# Fitting a nanobody to the glycine cleavage system H protein

How can a binder cover exposed hydrophobic side chains when acidic groups lie right beside them? Burying the oily surface is favorable, but a carboxylate that loses its water needs a new polar partner. This site on the glycine cleavage system H protein from Chlorobium phaeobacteroides poses that problem.

Target sequence: MNFPDDLRYTSDHEWVKVLDDGKVRVGITDFAQSELGDIVFVETKPVGTVLKQQDIFGTVEAVKTVADLFAPVTGKINAVNDALDAAEIVNSSPYDEGWMIEIIVDDPEQVNALMTVQEYKKTVGE

Starting nanobody: EVQLVESGGGLVQPGGSLTLSCAASGFAFSFYIMAWYRQAPGKKRELVAGINSRGIIKYMDSVKGRFTISRDNAKNSVYLQMNSLRAEDTAVYYCAALVRLSGGAERYWGQGTLVTVSS

Predicted complex (target, then binder):
């Protein structure tokens, strides 16, 4: 199982990649996609939505289960990945093609407070 | 209260056709994912087809080209047109909705409608 060193993580199995200009990208981890199995649909709230940390920003429907997606940080949705209509990219490429939303971050310290890869590996037993 | 009521199941010969219907109530139908699942005796419940609020459709491989899912938002209904039916299509077919009420998203199920494909 793959856990990139350059990402931050949540206890709800989201990853956060820091971009330029106070932006982050968000998706679900390789652990999360493996636990969900085959993903059928990913639905997110639209561009412009204001999120507080831990607000639900979307939903993953997999064949056998459903999961809510939680905002890792407070901010505003800047972009949604149009490729998510082919939801299987979340299974095959969770950290690259399978990113979900981009957030303009209100408080950069929320990003710094997220789990490191080492902390996240401990929560999933790796 | 979320309610899903399936209809249209029955006995049909191989190569035949059926149209399944699901009438939905208790939620804002046009905003949510609707799907058909099926479960044969002794098998796991499996996705047959899904349709989201934007009209993006997914089919399991074995039904592509034979089954068509559609939705009618004015009638709060989702349909499954099943053509070229085969014995392996025999199952209880369930309408499902992925609905967000207060709190979180949940999958809701109808009671199912039996489809039997037999000569």

All structures and binding effects here are inferred by computation, not observed. Each step alters the best design so far, called the reference. Changes are always in the nanobody, and numbering runs sequentially along each chain rather than by an antibody scheme.

## CDR3 and the target's strands

Step 1. The binder's Ile56 rests on target Phe41 and Asp85, while Arg100 hydrogen-bonds to target Thr59 and forms a salt bridge with target Asp68. Would valine in place of Ile56 and methionine in place of Arg100 hurt the binder's grip?

Result: Yes, predicted binding weakens, and the reference stays. No reliable pose emerges, though losing arginine's polar contacts may be costly in this version of the loop.

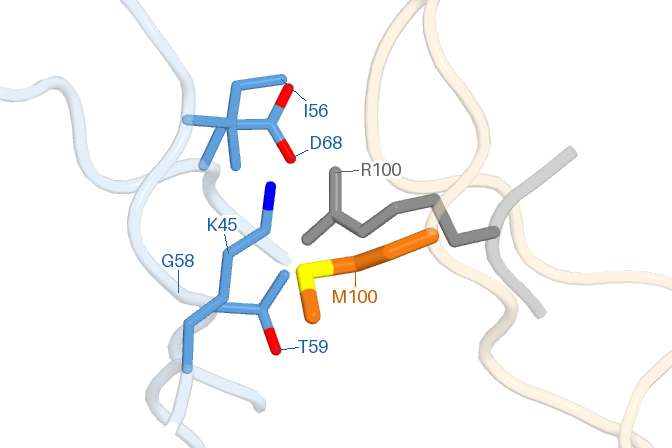
Methionine in place of Arg100 near target Thr59 and Asp68, with the old side chain gray, the new one orange and target residues blue. Each close-up shows one of several predicted models, with close polar atoms joined by dashes; some don't hold up in repeat predictions, and the text doesn't count them.

Step 2. Near Arg100, Gly103 grazes target Ile56, and Ala105 grazes target Thr59, Val66 and Asp68. Does the modelled complex tighten or loosen with methionine in place of Arg100 and serine in place of both Gly103 and Ala105?

Result: The modelled complex loosens, and the changes are dropped. The pose is uncertain, but suspicion falls on the change shared with step 1.

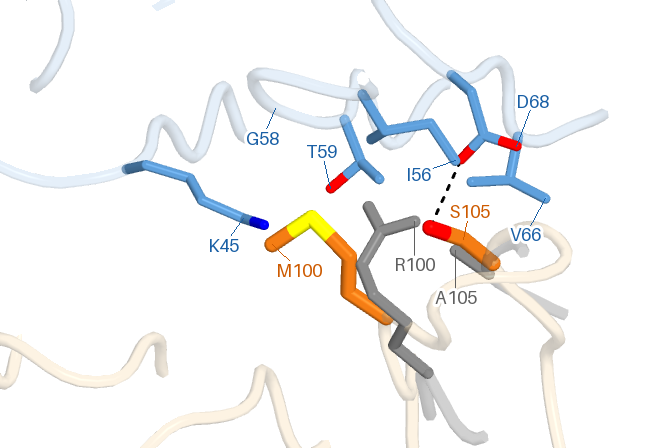
Methionine in place of Arg100 and serine in place of Ala105, near target Thr59, Val66 and Asp68.

Step 3. Tyr32 has no lasting contact, while the binder's Ile56 and Ala105 sit as described. Does binding improve with asparagine in place of Tyr32, valine in place of Ile56 and serine in place of Ala105?

Result: Yes, predicted binding improves slightly, making this the reference. Val56 keeps isoleucine's partners. Ser105 hydrogen-bonds to target Thr59 and Asp68, and its backbone also bonds to that aspartate. A hydroxyl suits these polar neighbors and may explain the gain, although it is not tested alone.

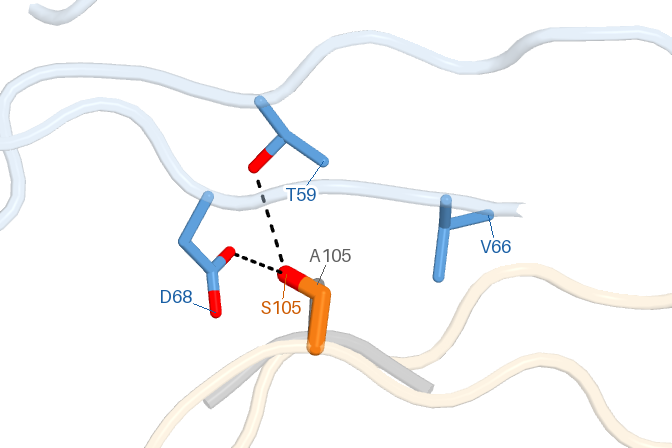
Serine in place of Ala105, near target Thr59, Val66 and Asp68.

Step 4. Leu98 lies against target Thr59 and Val66, and Val56 and Ser105 hold the contacts just described. Would isoleucine in place of Val56, with alanine in place of both Leu98 and Ser105, hurt the grip?

Result: No, binding is expected to hold steady, and the reference stays. Both alanines make only faint contact, but Tyr37 bonds to the backbone of target Val63 and Arg100 settles on target Ile56, perhaps compensating.

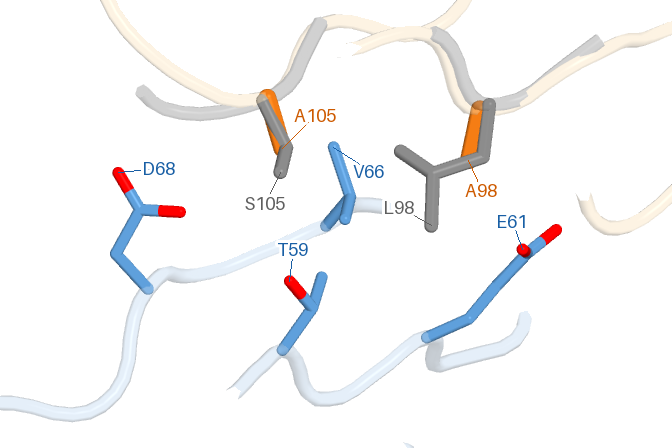
Alanine in place of Leu98 and Ser105, near target Thr59, Glu61, Val66 and Asp68.

## Around target Phe41, Glu43 and Asp85

Step 5. Asn52 in CDR2 touches target Phe41 and hydrogen-bonds to target Glu43. Gly103 has no stable partner, and Gly104 skims target Ile56 and Asp68. Do glutamate in place of Asn52, tryptophan in place of Gly103 and histidine in place of Gly104 tighten or loosen the complex?

Result: The modelled complex loosens greatly, with no dependable pose, and the reference stands. Glutamate may repel target Glu43, and two bulky rings may distort CDR3.

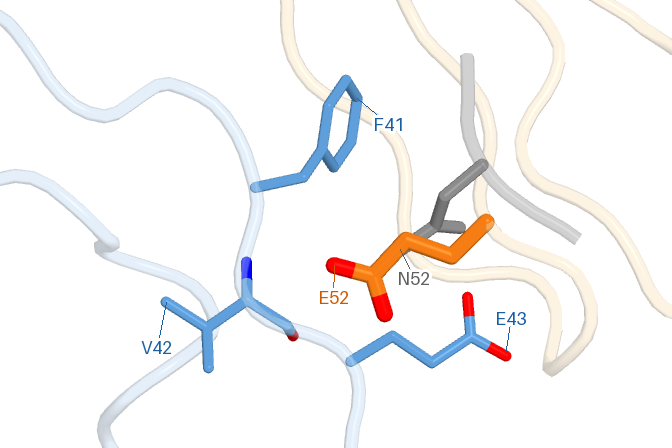
Glutamate in place of Asn52, near target Phe41, Val42 and Glu43.

Step 6. Ile33 in CDR1 presses against target Phe41, Glu43 and Glu61. Does valine in place of Ile33 improve on the reference?

Result: No, predicted binding declines slightly, so isoleucine stays. Valine still meets target Phe41 and Glu43 but misses Glu61, suggesting that isoleucine's extra carbon provides useful reach.

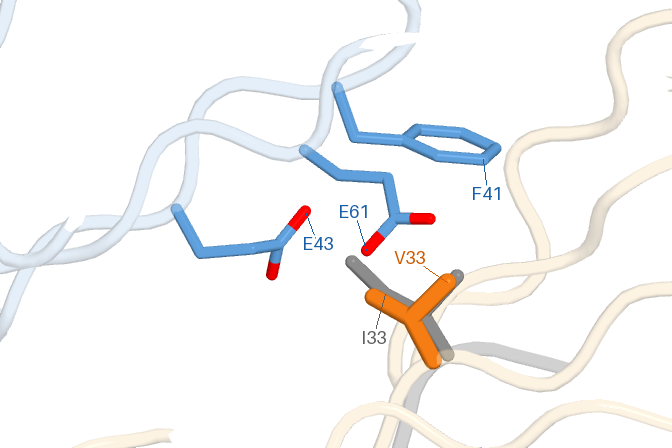
Valine in place of Ile33, near target Phe41, Glu43 and Glu61.

Step 7. Arg54 forms a salt bridge with target Asp85, while Gly103 remains unpartnered. Would lysine in place of Arg54 and tyrosine in place of Gly103 hurt the grip?

Result: No, the predicted grip improves, and both changes carry forward. Lysine keeps the salt bridge and tyrosine finds no lasting partner, so the contacts do not explain the gain.

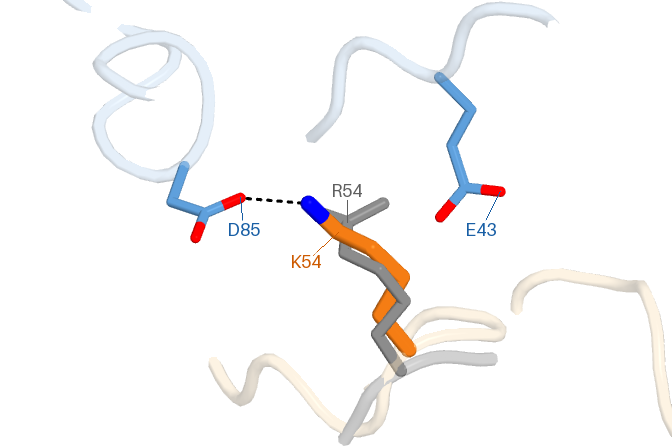
Lysine in place of Arg54, near target Glu43 and Asp85.

Step 8. Arg100 now only brushes target Glu43 and Thr59, and the next three CDR3 residues lack steady contacts. Does the complex tighten or loosen with methionine in place of Arg100, glycine in place of Leu101, glutamate in place of Ser102 and serine in place of Tyr103?

Result: The modelled complex tightens, giving a new reference. Met100 lies against target Glu43 and Thr59, and the other three graze target Ile56. Methionine may fare better than before because arginine no longer has a salt bridge to lose and Ser105 can serve target Asp68. Its own share is not isolated.

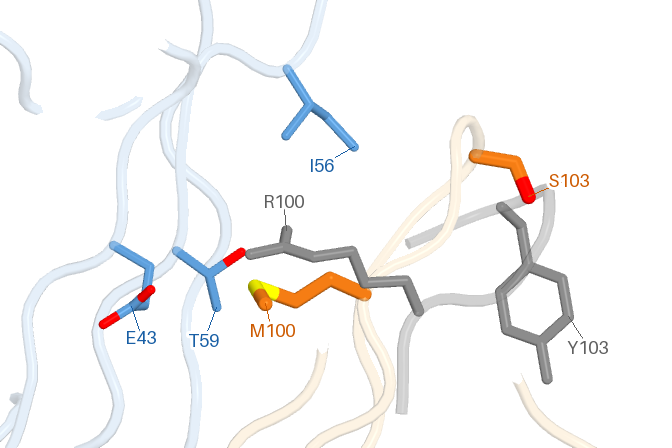
Methionine in place of Arg100 and serine in place of Tyr103, near target Glu43, Ile56 and Thr59.

Step 9. Asn52 and Met100 both meet target Glu43. Lys58 covers target Val40 and Phe41 and pairs with target Glu88, Arg107 pairs with target Glu61, and both also bond to the target's backbone. Does binding improve with leucine in place of Asn52, Lys58 and Met100, plus tyrosine in place of Arg107?

Result: No, predicted binding falls sharply, and the changes are discarded. The binder cannot be placed reliably. Removing two positive charges and several hydrogen bonds probably leaves this acidic surface poorly matched.

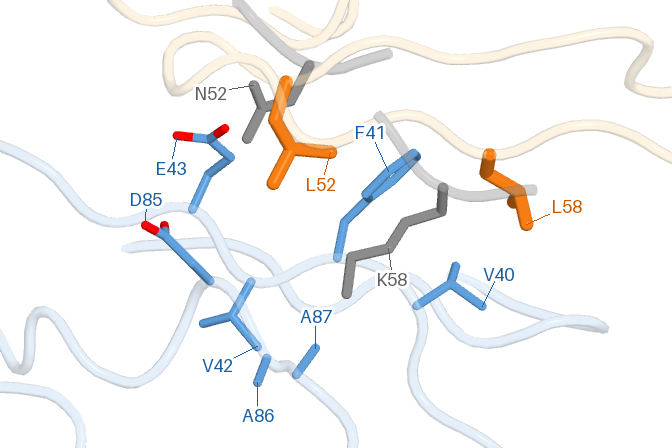
Leucine in place of Asn52 and Lys58, near target Val40, Phe41, Glu43 and Asp85.

## The target's loop residues and Glu61

Step 10. Phe31 has no stable contact, Lys54 pairs with target Asp85, and Gly104 skims target Ile56 and Asp68. Would tyrosine in place of Phe31, with arginine in place of both Lys54 and Gly104, hurt the grip?

Result: No, predicted binding improves, and this becomes the reference. Tyr31 rests on target Lys45 and Pro46, Arg54 bridges target Asp82 and Asp85, and Arg104 makes only glancing contact. Ser53 takes over hydrogen bonding to target Glu43 as Asn52 shifts to the backbone of target Val42. The added packing and polar contacts may both contribute.

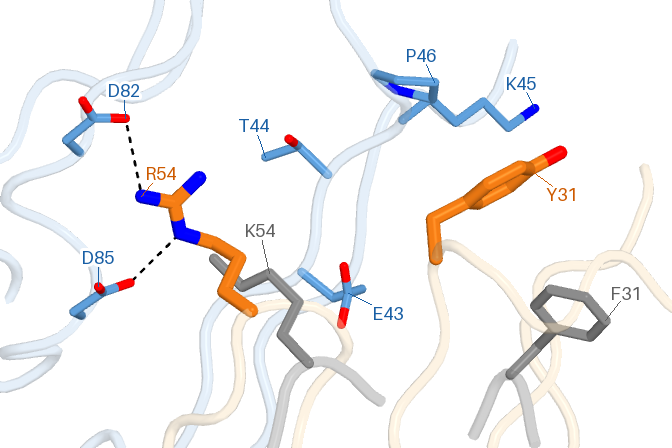
Tyrosine in place of Phe31 and arginine in place of Lys54, near target Lys45, Pro46, Asp82 and Asp85.

Step 11. Gly50 just reaches target Phe41, Ser103 brushes target Ile56, Asp68 and Phe70, and Arg107 pairs with target Glu61. Do valine in place of Gly50, arginine in place of Ser103 and tyrosine in place of Arg107 tighten or loosen the complex?

Result: The modelled complex is far looser, so the reference stays. Val50 leans on target Phe41, Arg103 stays peripheral, and Tyr107 hydrogen-bonds to target Glu61. That neutral bond may be a poor substitute for a salt bridge, and valine may displace CDR2.

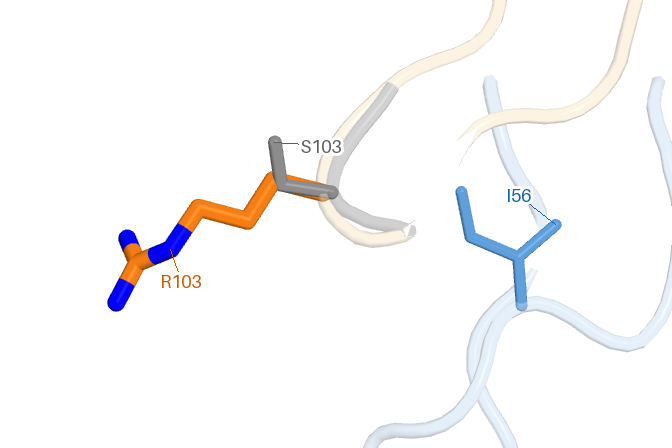
Arginine in place of Ser103, near target Ile56.

Step 12. Arg104 only grazes target Ile56 and Asp68, whereas Arg107 holds target Glu61. Does binding improve with glycine in place of Arg104 and leucine in place of Arg107?

Result: No, predicted binding drops steeply, with no trustworthy pose, and both arginines stay. Earlier references tolerate Gly104, so the loss of charge at 107 is the likelier cause.

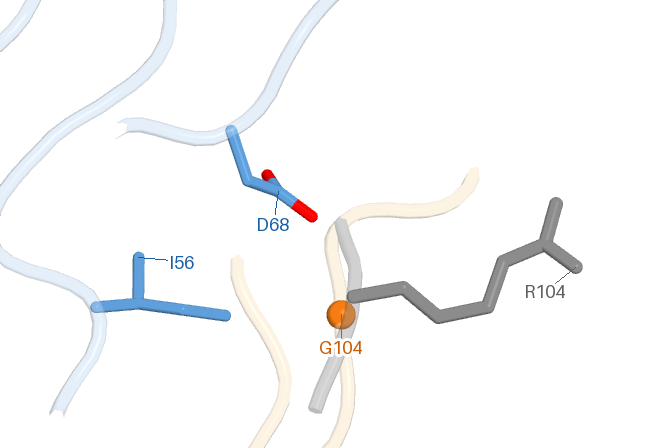
Glycine in place of Arg104, near target Ile56 and Asp68.

Step 13. Tyr31 covers target Lys45 and Pro46, Ile57 grazes target Phe41, and Glu102 grazes target Ile56. Would isoleucine in place of Tyr31, methionine in place of Ile57 and valine in place of Glu102 hurt the grip?

Result: Yes, predicted binding is much weaker, and none is kept. Ile31 merely brushes target Glu43 and Met57 has no lasting contact, although Val102 gains a backbone hydrogen bond with target Ile56. Losing the ring's packing at 31 plausibly outweighs that bond.

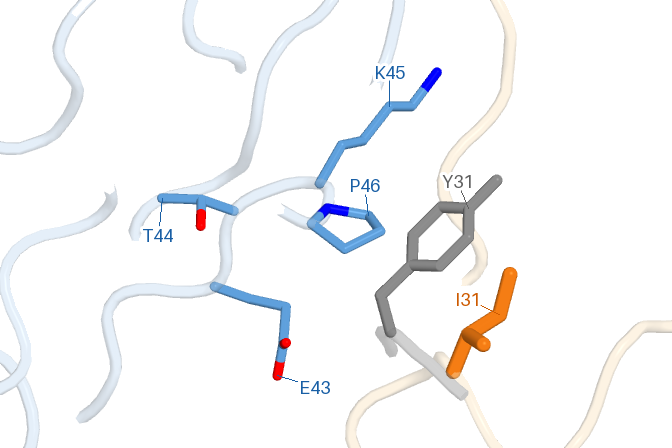
Isoleucine in place of Tyr31, near target Glu43, Lys45 and Pro46.

Step 14. Tyr31 sits as before, Met100 spans target Glu43, Thr44, Lys45, Ile56 and Gly58, and Ser105 bonds to target Thr59 and Asp68. Do phenylalanine in place of both Tyr31 and Met100, and alanine in place of Ser105, tighten or loosen the complex?

Result: The modelled complex loosens greatly, its geometry is unresolved, and the reference stands. A rigid ring may not fit where flexible methionine does, and two lost hydroxyls may add to the cost.

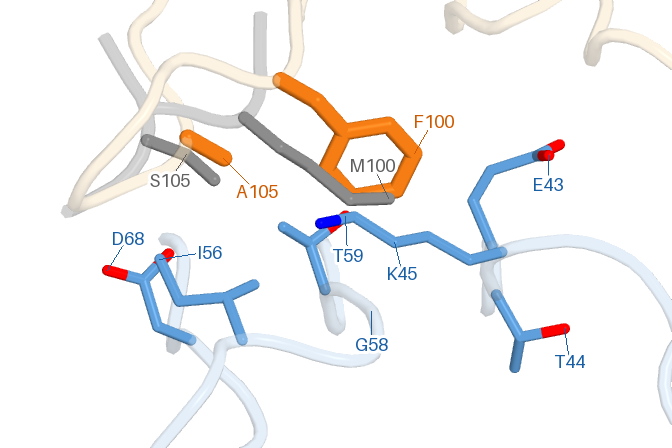
Phenylalanine in place of Met100 and alanine in place of Ser105, near target Glu43, Lys45, Ile56, Thr59 and Asp68.

## CDR2 and the edge of CDR1

Step 15. Ile57 has only a light touch on target Phe41. Does threonine in place of Ile57 improve binding?

Result: No, predicted binding is on a par, and isoleucine stays. Threonine touches just as lightly. Arg54 loses target Asp82 and Asn52 loses its bond to target Val42, which suggests that neither contact is essential.

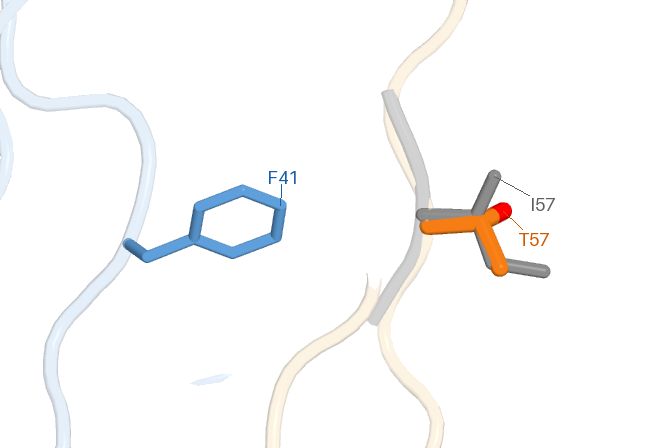
Threonine in place of Ile57, near target Phe41.

Step 16. Gly50 and Ile57 skim target Phe41, while Asn52 rests on that ring and bonds to the backbone of target Val42. Would phenylalanine in place of Gly50, methionine in place of Asn52 and lysine in place of Ile57 hurt the grip?

Result: Yes, the predicted grip is far weaker, and the changes are dropped. Phe50 covers target Val40 and Phe41, Met52 meets target Glu43, and Lys57 finds no partner. The added bulk may shift the binder, since Tyr31 loses target Lys45 and Ile33 loses target Glu43.

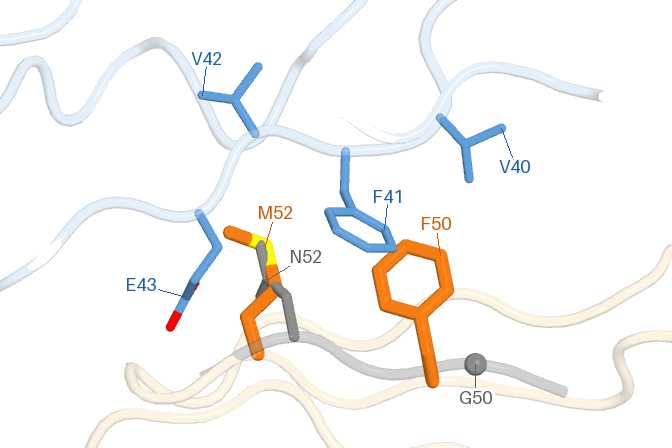
Phenylalanine in place of Gly50 and methionine in place of Asn52, near target Val40, Phe41, Val42 and Glu43.

Step 17. Ala28 in CDR1 makes no lasting contact with the target. Does threonine in place of Ala28 tighten or loosen the complex?

Result: The modelled complex tightens slightly, and the change is kept. Threonine has no steady partner either, so the contacts offer no explanation.

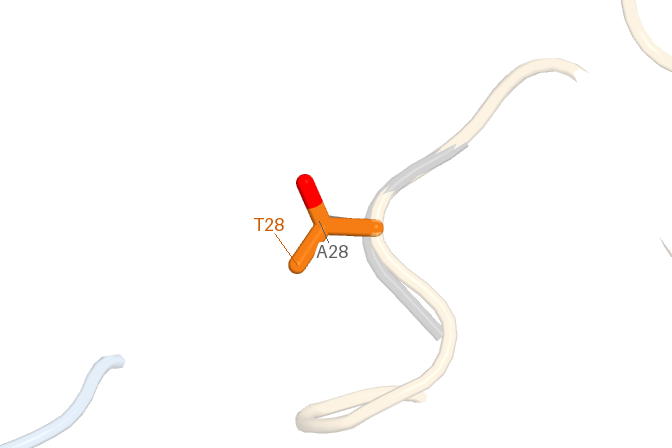
Threonine in place of Ala28, with no target residue close enough to draw.

## The whole interface

The design from step 17 is the best overall, with a confidently modelled interface and far better predicted binding than the start.

Final nanobody: EVQLVESGGGLVQPGGSLTLSCAASGFTFSYNIMAWYRQAPGKKRELVAGINSRGVIKYMDSVKGRFTISRDNAKNSVYLQMNSLRAEDTAVYYCAALVMGESRSERYWGQGTLVTVSS

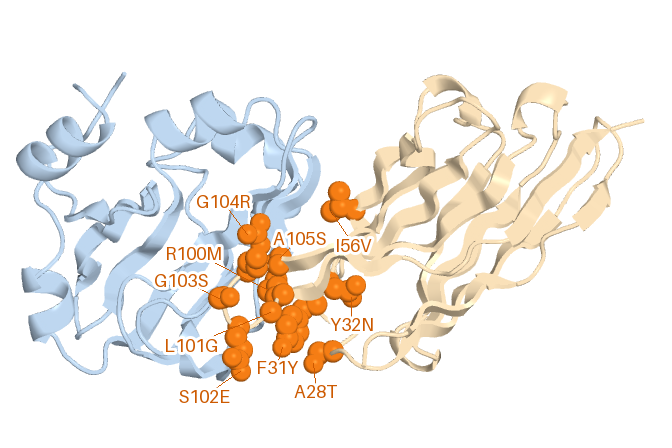
The final complex, with the target pale blue, the binder pale orange and side chains that differ from the start as orange spheres.

The predictions favor a binder that covers the target's exposed side chains while giving its acids polar partners. For packing, they favor tyrosine at 31 against target Lys45 and Pro46, isoleucine at 33 over target Phe41 and Glu43, and flexible methionine at 100 once the surrounding loop suits it. Val56 and Lys58 help cover target Phe41, and Leu98 meets target Thr59 and Val66.

For the acids, they favor arginine at 107 facing target Glu61, a positive side chain at 54 facing target Asp85, and small polar residues at 52 and 53 beside target Glu43. Serine at 105 suits target Thr59 and Asp68, though one variant does as well without it.

The predictions argue against removing the charge at 107, enlarging Gly50, or putting an acidic or hydrophobic residue at 52. Every variant with one of these changes has far weaker predicted binding, although each carries other changes too.